The target was a bacterial cyclopropane-fatty-acyl-phospholipid synthase.

Target sequence: MGNDLFSRMLDPFMQYSCAYWKDADNLESAQQAKLKMICEKLQLKPGMRVLDIGCGWGGLAHYMASNYDVSVVGVTISAEQQKMAQERCEGLDVTILLQDYRDLNDQFDRIVSVGMFEHVGPKNYDTYFAVVDRNLKPEGIFLLHTIGSKKTDLNVDPWINKYIFPNGCLPSVRQIAQSSEPHFVMEDWHNFGADYDTTLMAWYERFLAAWPEIADNYSERFKRMFTYYLNACAGAFRARDIQLWQVVFSRGVENGLRVAR

Starting nanobody, numbered sequentially rather than by an antibody scheme: DVQLVESGGGLVQAGGSLRLSCAASGFTPLTLKDYWGRQAPGKGREWVSDINARGDTTYYASSVKGRFTISRDNAKNTLYLQMNNLKPEDTALYYCVKEELFLLTLPFDVWGQGTQVTVSS

Structure prediction before any mutation:
Amino acid sequence: MGNDLFSRMLDPFMQYSCAYWKDADNLESAQQAKLKMICEKLQLKPGMRVLDIGCGWGGLAHYMASNYDVSVVGVTISAEQQKMAQERCEGLDVTILLQDYRDLNDQFDRIVSVGMFEHVGPKNYDTYFAVVDRNLKPEGIFLLHTIGSKKTDLNVDPWINKYIFPNGCLPSVRQIAQSSEPHFVMEDWHNFGADYDTTLMAWYERFLAAWPEIADNYSERFKRMFTYYLNACAGAFRARDIQLWQVVFSRGVENGLRVAR
Amino acid sequence: DVQLVESGGGLVQAGGSLRLSCAASGFTPLTLKDYWGRQAPGKGREWVSDINARGDTTYYASSVKGRFTISRDNAKNTLYLQMNNLKPEDTALYYCVKEELFLLTLPFDVWGQGTQVTVSS
Repeated sequence: MGNDLFSRMLDPFMQYSCAYWKDADNLESAQQAKLKMICEKLQLKPGMRVLDIGCGWGGLAHYMASNYDVSVVGVTISAEQQKMAQERCEGLDVTILLQDYRDLNDQFDRIVSVGMFEHVGPKNYDTYFAVVDRNLKPEGIFLLHTIGSKKTDLNVDPWINKYIFPNGCLPSVRQIAQSSEPHFVMEDWHNFGADYDTTLMAWYERFLAAWPEIADNYSERFKRMFTYYLNACAGAFRARDIQLWQVVFSRGVENGLRVAR
Repeated sequence: DVQLVESGGGLVQAGGSLRLSCAASGFTPLTLKDYWGRQAPGKGREWVSDINARGDTTYYASSVKGRFTISRDNAKNTLYLQMNNLKPEDTALYYCVKEELFLLTLPFDVWGQGTQVTVSS
């Protein structure tokens, strides 16, 4: 029943990732702005095939297919996510695969990955970019949306490391650059980590407002720990210890690539 | 460091009963959901039953409702599946699964190795 929590805390497209607040004053419009910005950075055009690595509950896949007339293949390793994403995308040209991204062998015009790279781990970054390279057409664009660390191997809050992100390591600029360089030209690196402070505080307010309706499925200890979790993360972004990156890759576009913001 | 170890499977005649157990270790207090899944020979994985953190709200697949009972013992960090009136179509590898929160990314499932249940006619 984690969906009762997320469905009430998140926006209608169920975006469990940083929203874009530049021209927005509420969570729903900020998440729509982030979805739109992703599509503009990918330069989606009708008829393209798009791969969504780590597609979650299908909000981005839905947005891309319904607004840009593209065909989307989403991948997840969660059966619950696959089911919900396929249901959300019913009637659209979206296929959700229950599959490890490493097993993909196809050709896509565009590839996007939101909130999945944090699961990959440093030993697998080379493989990650090789898989993207193999599945991206020569003229394609890849967008990576990930939390990043200001230092290689930096641990954030010790409580987060122990309880939320055990043995986890957020990517650094150096690590992404090292693993992507054999495959791609980095066209843009957009850091808007301060927006994640704002996003997390909006989630916290919605969580508190929803708590009386969902409390029966959780414990008071859960409430205390989830409260700490959201606020500690917001603090880490506010302090600039961790960051939020959208990195755009290509194989070198003639005359350069102008990346939307 | 999360580990799930299932036990209690075996060979049983149709109409019989088995009780599966799942011992969990290394879990964080922010586990979102616990459930049993299964995979029959030559078929995909199927959700069977889930239970809330307190252990008082349960859900079942239509194929097992009325025959299977999920429960938990939070003091022992153990999840159970009581299976009654077993049928040959219940033959499968049964998995204990926990959905875990991960730093500001989509929750992910942790799967055990599974315990085999074989129901003979």

All structures and effects on binding were computed, not measured, and reflect how a structure prediction model judged the interface.

Trial 1 combined T57K in CDR2 with L103W in CDR3. Binder T57 had no stable contact, while L103 lay against target F165 and L170. With both substitutions in place, the binder was predicted to outperform the starting design, and it became the baseline. K57 formed a salt bridge with target D216, and W103 reached target I160 while keeping the leucine's partners. Either the charge pairing or the broader hydrophobic contact may have helped.

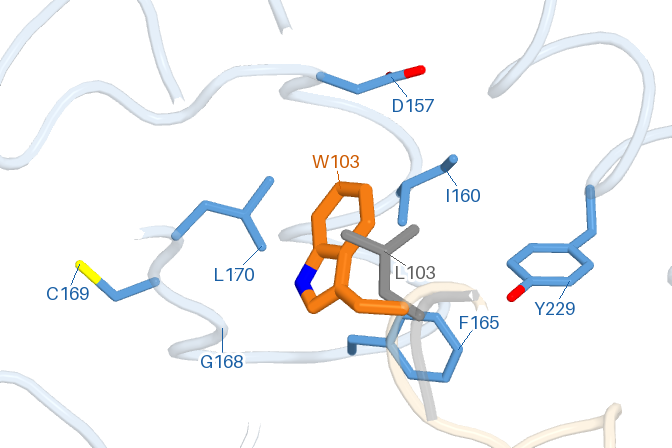
L103W near target I160, F165 and L170, with the old side chain gray, the new one orange and target residues blue. These views use one predicted model apiece and draw its polar contacts as dashes; the description keeps to bonds found in a majority of the models.

Trial 2 tested Y35N, at a CDR1 position without a lasting contact, and K57R, at the salt bridge to target D216. Adding them was expected to weaken binding, so the baseline stood. R57 kept the bridge, N35 engaged nothing consistently, and binder T28 gained contact with target Y163. These contacts did not explain the decline.

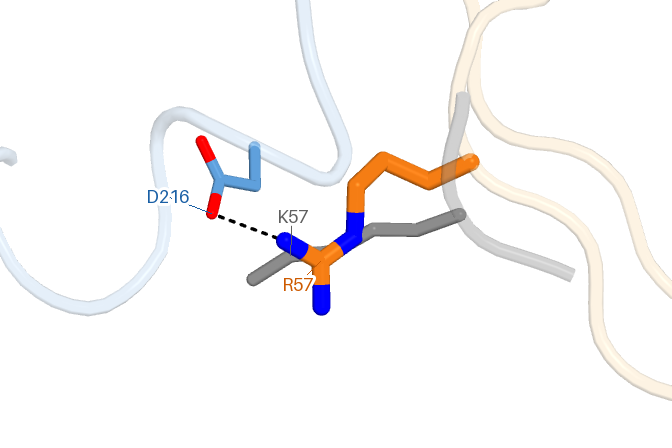
K57R beside target D216.

Trial 3 introduced K33W, W103L and L106N. Binder K33 had grazed target M1 and G2, W103 had covered target I160, F165 and L170, and L106 had rested on target G56, W57 and Q81. Given these substitutions, the nanobody was predicted to bind far worse, and they were dropped. It could not be placed reliably on the target, leaving the cause unresolved.

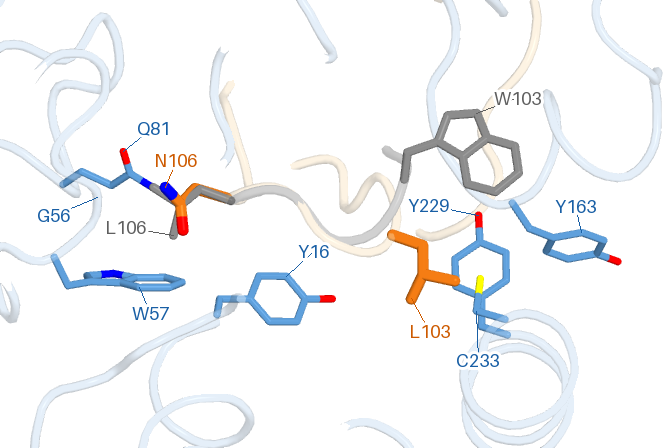
W103L and L106N, with target W57, Q81, Y163 and Y229.

Trial 4 paired K57Y with F108P. Binder K57 had bridged to target D216, and F108, in CDR3, had only brushed target H119. With this pair in place, the binder fell far below the baseline in the prediction and was set aside. No dependable binding arrangement emerged. Tyrosine removed a positive charge and proline may have distorted CDR3, but the two effects were not separated.

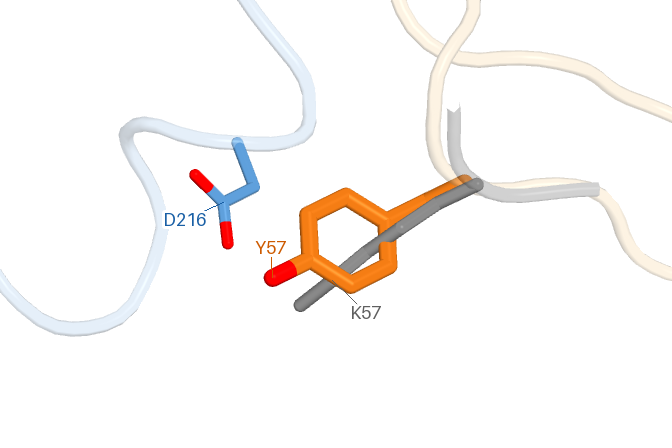
K57Y near target D216, with the variant overlaid on the earlier design's pose.

Trial 5 made L32W and N52L. Binder L32, in CDR1, had touched target F6 and F222, while N52, in CDR2, had hydrogen-bonded to the backbone of target D216 and met N217. Adding the pair was expected to make binding much weaker, and neither was kept. The binder's position became uncertain. Tryptophan may have crowded the two aromatic rings, and a leucine side chain could not supply asparagine's hydrogen bond.

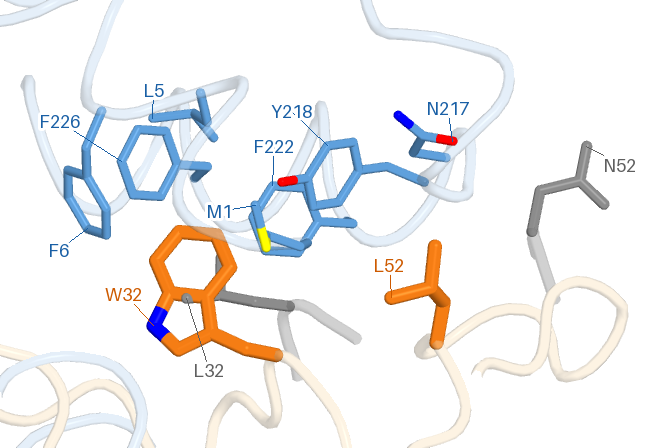
L32W and N52L, with target F6, N217, Y218 and F222.

Trial 6 combined P29V, Y35L and F102L. In CDR1, binder P29 had contacted target M225 and Y35 had no regular partner; in CDR3, F102 had sat against target H119, F165 and G168. So modified, the nanobody was predicted to bind less well than the baseline, which was retained. V29 added target Y163 and L35 remained unengaged, while L102 traded the ring's partners for target I164. Lost aromatic packing was one plausible cause.

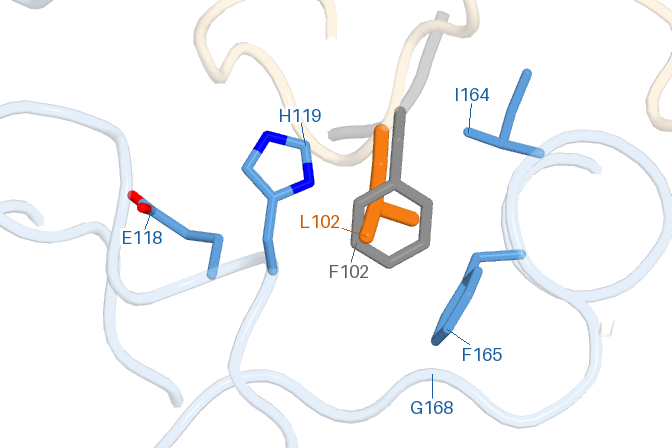
F102L among target H119, I164, F165 and G168.

Trial 7 tested N52S, F102R and W103I. Binder N52 had engaged target D216 and N217, while F102 and W103 had shared the surface around target F165. With all three in place, the modelled binder underperformed the baseline and was discarded. S52 lost the asparagine's contacts, R102 met target I164, and I103 shifted to target F226, Y229 and C233. Both CDR3 residues hydrogen-bonded through their backbones to target Y16, but CDR1 lost some packing, suggesting that the rearrangement cost more than it gained.

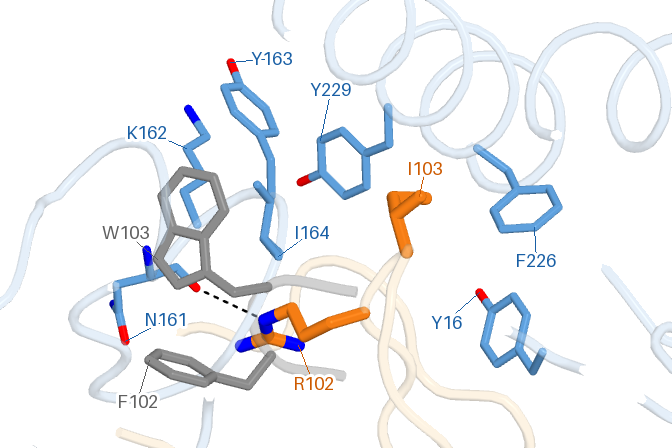
W103I and F102R near target Y16, I164, F226 and Y229, with the old binder overlaid on the new pose.

Trial 8 paired Y35L with F102S, replacing a tyrosine without a stable contact and the ring next to target H119, F165 and G168. Adding them was expected to loosen binding, and the baseline stayed. L35 again found no partner. The S102 backbone hydrogen-bonded to target Y229, and binder W103 gained target C233 and I242, but the phenylalanine's packing was gone. This was consistent with a need for that ring, although F102 was not changed alone.

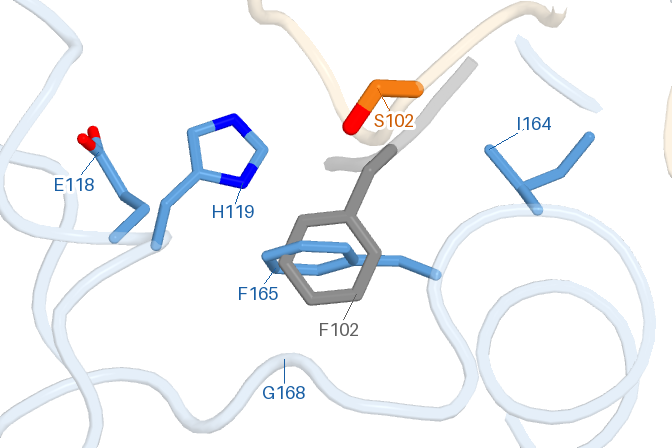
F102S near target H119, I164 and F165.

Trial 9 introduced E100I, W103L and L106Q, all in CDR3. Binder E100 had lacked a persistent contact, W103 had covered target I160, F165 and L170, and L106 had touched target G56, W57 and Q81. Given these substitutions, the nanobody was predicted to bind better, and all three entered the baseline. I100 also lacked a partner, L103 met target I164, F165 and L170, and Q106 stayed against target G56 and W57. Binder T28 gained packing with target K162 and Y163 and a hydrogen bond to the K162 backbone. That added anchoring, or the removal of a negative charge, may have contributed. Tryptophan at position 103 was evidently dispensable in this combination.

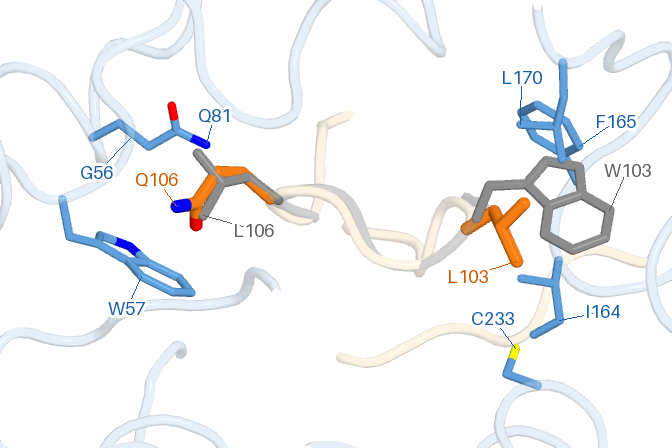
W103L and L106Q, with target G56, W57, I164, F165 and L170.

Trial 10 restored two starting residues through K57T and Q106L. Binder K57 had paired with target D216, and Q106 had adjoined target G56 and W57. With these reversions, the binder was predicted to trail the baseline, so K57 and Q106 remained. T57 lost the salt bridge, while L106 added target Q81. Binder F27 replaced T28 against target K162 and Y163, without its hydrogen bond. The lost polar interactions offered a likely explanation.

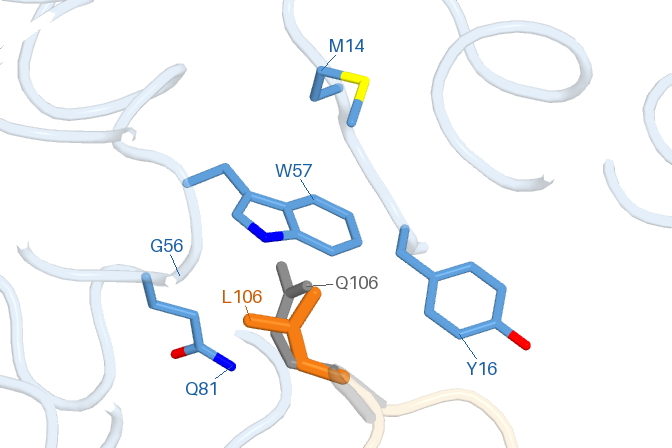
Q106L beside target G56, W57 and Q81.

Trial 11 combined P29L and F108K. Binder P29 had only skimmed target K162, Y163 and P166, and F108 had no sustained contact. Adding the pair was expected to tighten binding, and both were carried forward. L29 settled against target Y163 and P166, K108 stayed unengaged, and binder P107 lost its backbone hydrogen bond to target Q81. Leucine's longer nonpolar side chain may have filled its site better, although a contribution from K108 could not be excluded.

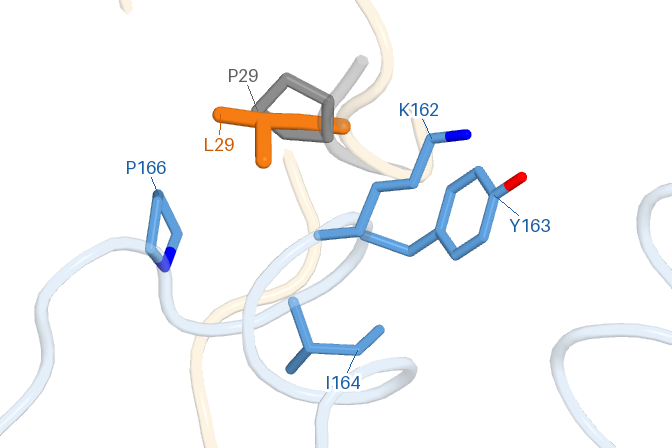
P29L near target K162, Y163 and P166.

Trial 12 made L30W and L103Y. Binder L30 had nestled among target I164, F222, M225 and F226, sharing a backbone hydrogen bond with target Y163. Binder L103 had touched target I164 and F165 and bonded through its backbone to H119. Given the larger residues, the nanobody was predicted to bind worse, and both leucines were kept. Y103 broadened its contacts to include target I160 and L170, but W30 lost target I164, F226 and the hydrogen bond, while gaining packing with Y163 and R221. Tryptophan may have been too bulky for this hydrophobic site.

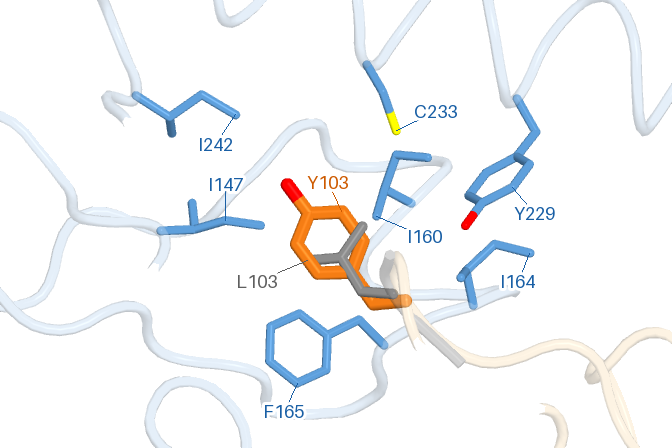
L103Y among target I160, I164, F165 and Y229.

Trial 13 tested L29P, I100E and Q106F. Binder L29 had leaned on target Y163 and P166, I100 had no regular partner, and Q106 had met target G56, W57 and Q81. With these in place, the binder was computed to underperform the baseline by a wide margin and was rejected. P29 made only glancing contact, E100 made no stable one, and binder T28 lost its hold. F106 left target G56 and W57 to lie against Q81 and H119. Disruption in both loops probably outweighed a new salt bridge between binder K33 and target E80.

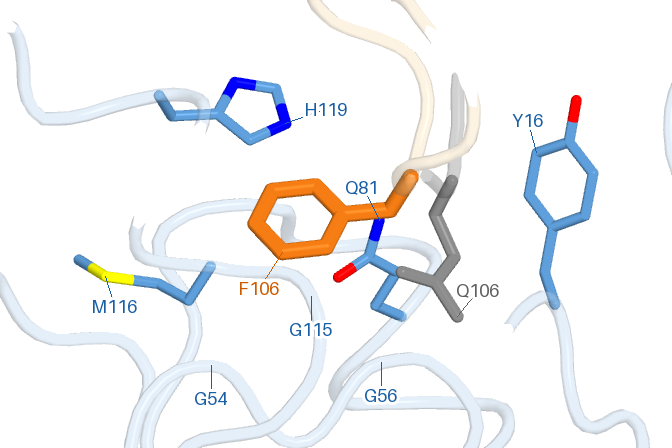
Q106F near target G56, Q81 and H119.

Trial 14 paired L101R with T105N in CDR3. Binder L101 had contacted target I164, F226 and Y229, while T105 had hydrogen-bonded to the backbone of target G115 and touched H119. Adding them was expected to weaken binding greatly, and the baseline was unchanged. The modelled complex was too uncertain to assign contacts. Placing a charge in a hydrophobic site was a plausible cause, as was disturbing the threonine's fit.

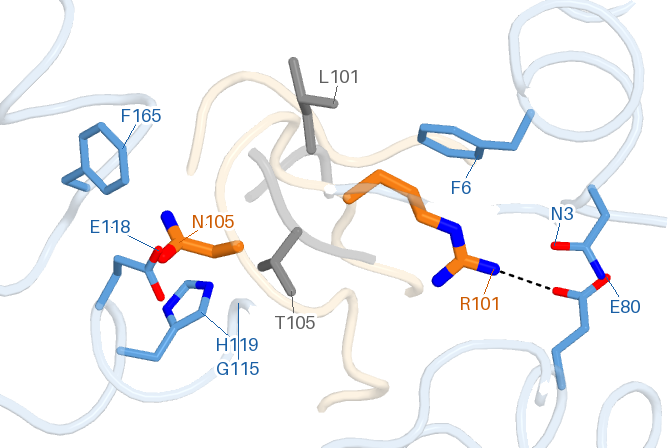
L101R and T105N, with target G115, E118, H119 and F165.

Trial 15 combined T105L and Q106K. Binder T105 had engaged target G115 and H119, and Q106 had bordered target G56, W57 and Q81. Given this pair, the nanobody was predicted to bind much worse, and neither was adopted. L105 lay against target E118, H119 and F165 but lost the hydrogen bond to G115. K106 bonded to the backbones of target G54 and V114 but left W57 and Q81, and CDR1 lost hydrogen bonds to target K162 and Y163. A preference for a small hydroxyl-bearing residue at binder position 105 would fit both replacements tried there, though neither was isolated.

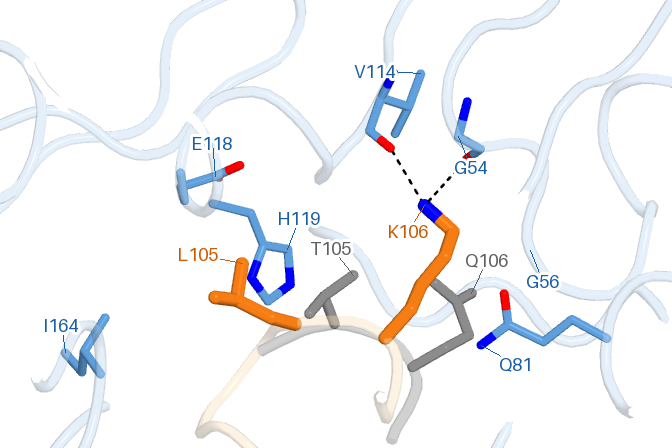
Q106K and T105L near target G54, G56, V114, E118 and H119.

The best design was that of trial 11, which carried P29L, T57K, E100I, L106Q and F108K. It was predicted to bind far better than the starting nanobody, with a confidently modelled interface.

Final sequence: DVQLVESGGGLVQAGGSLRLSCAASGFTLLTLKDYWGRQAPGKGREWVSDINARGDKTYYASSVKGRFTISRDNAKNTLYLQMNNLKPEDTALYYCVKEILFLLTQPKDVWGQGTQVTVSS

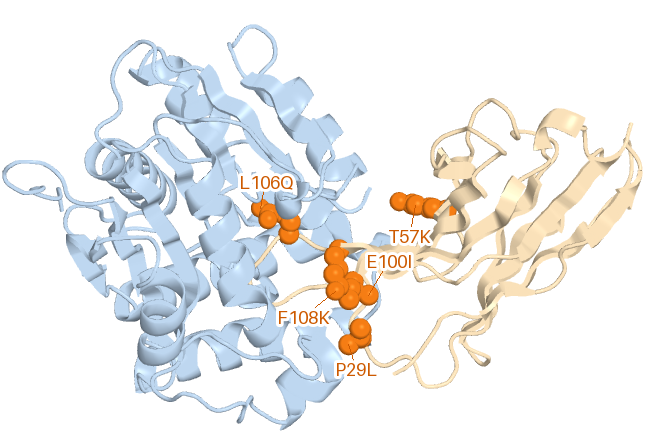
The final complex, with the target pale blue, the binder pale orange and side chains that differ from the start as orange spheres.

Overall, the predictions favored a largely hydrophobic stretch of CDR3: L101 against target I164, F226 and Y229, aromatic F102 against target H119 and F165, and leucine or tryptophan at position 103 beside target F165. Binder L104, among target I147, Y196, Y229, C233 and F237, and binder P107, on target F6 and W57, added packing but were never varied. Between them, neutral polar residues were favored, with T105 bonding to target G115 and Q106 lying on target G56 and W57.

In CDR1, the favored arrangement placed leucines at positions 29, 30 and 32 against a surface including target Y163, F222 and F6, with binder T28 bonding to the backbone of target K162. In CDR2, it surrounded target D216 with hydrogen-bonding N52 and positively charged R54 and K57. The predictions argued against tryptophan at binder positions 30 or 32, arginine at 101, phenylalanine or lysine at 106, and replacement of Y35, N52, F102 or T105. Because every trial changed several residues together, these preferences for individual positions remained inferences.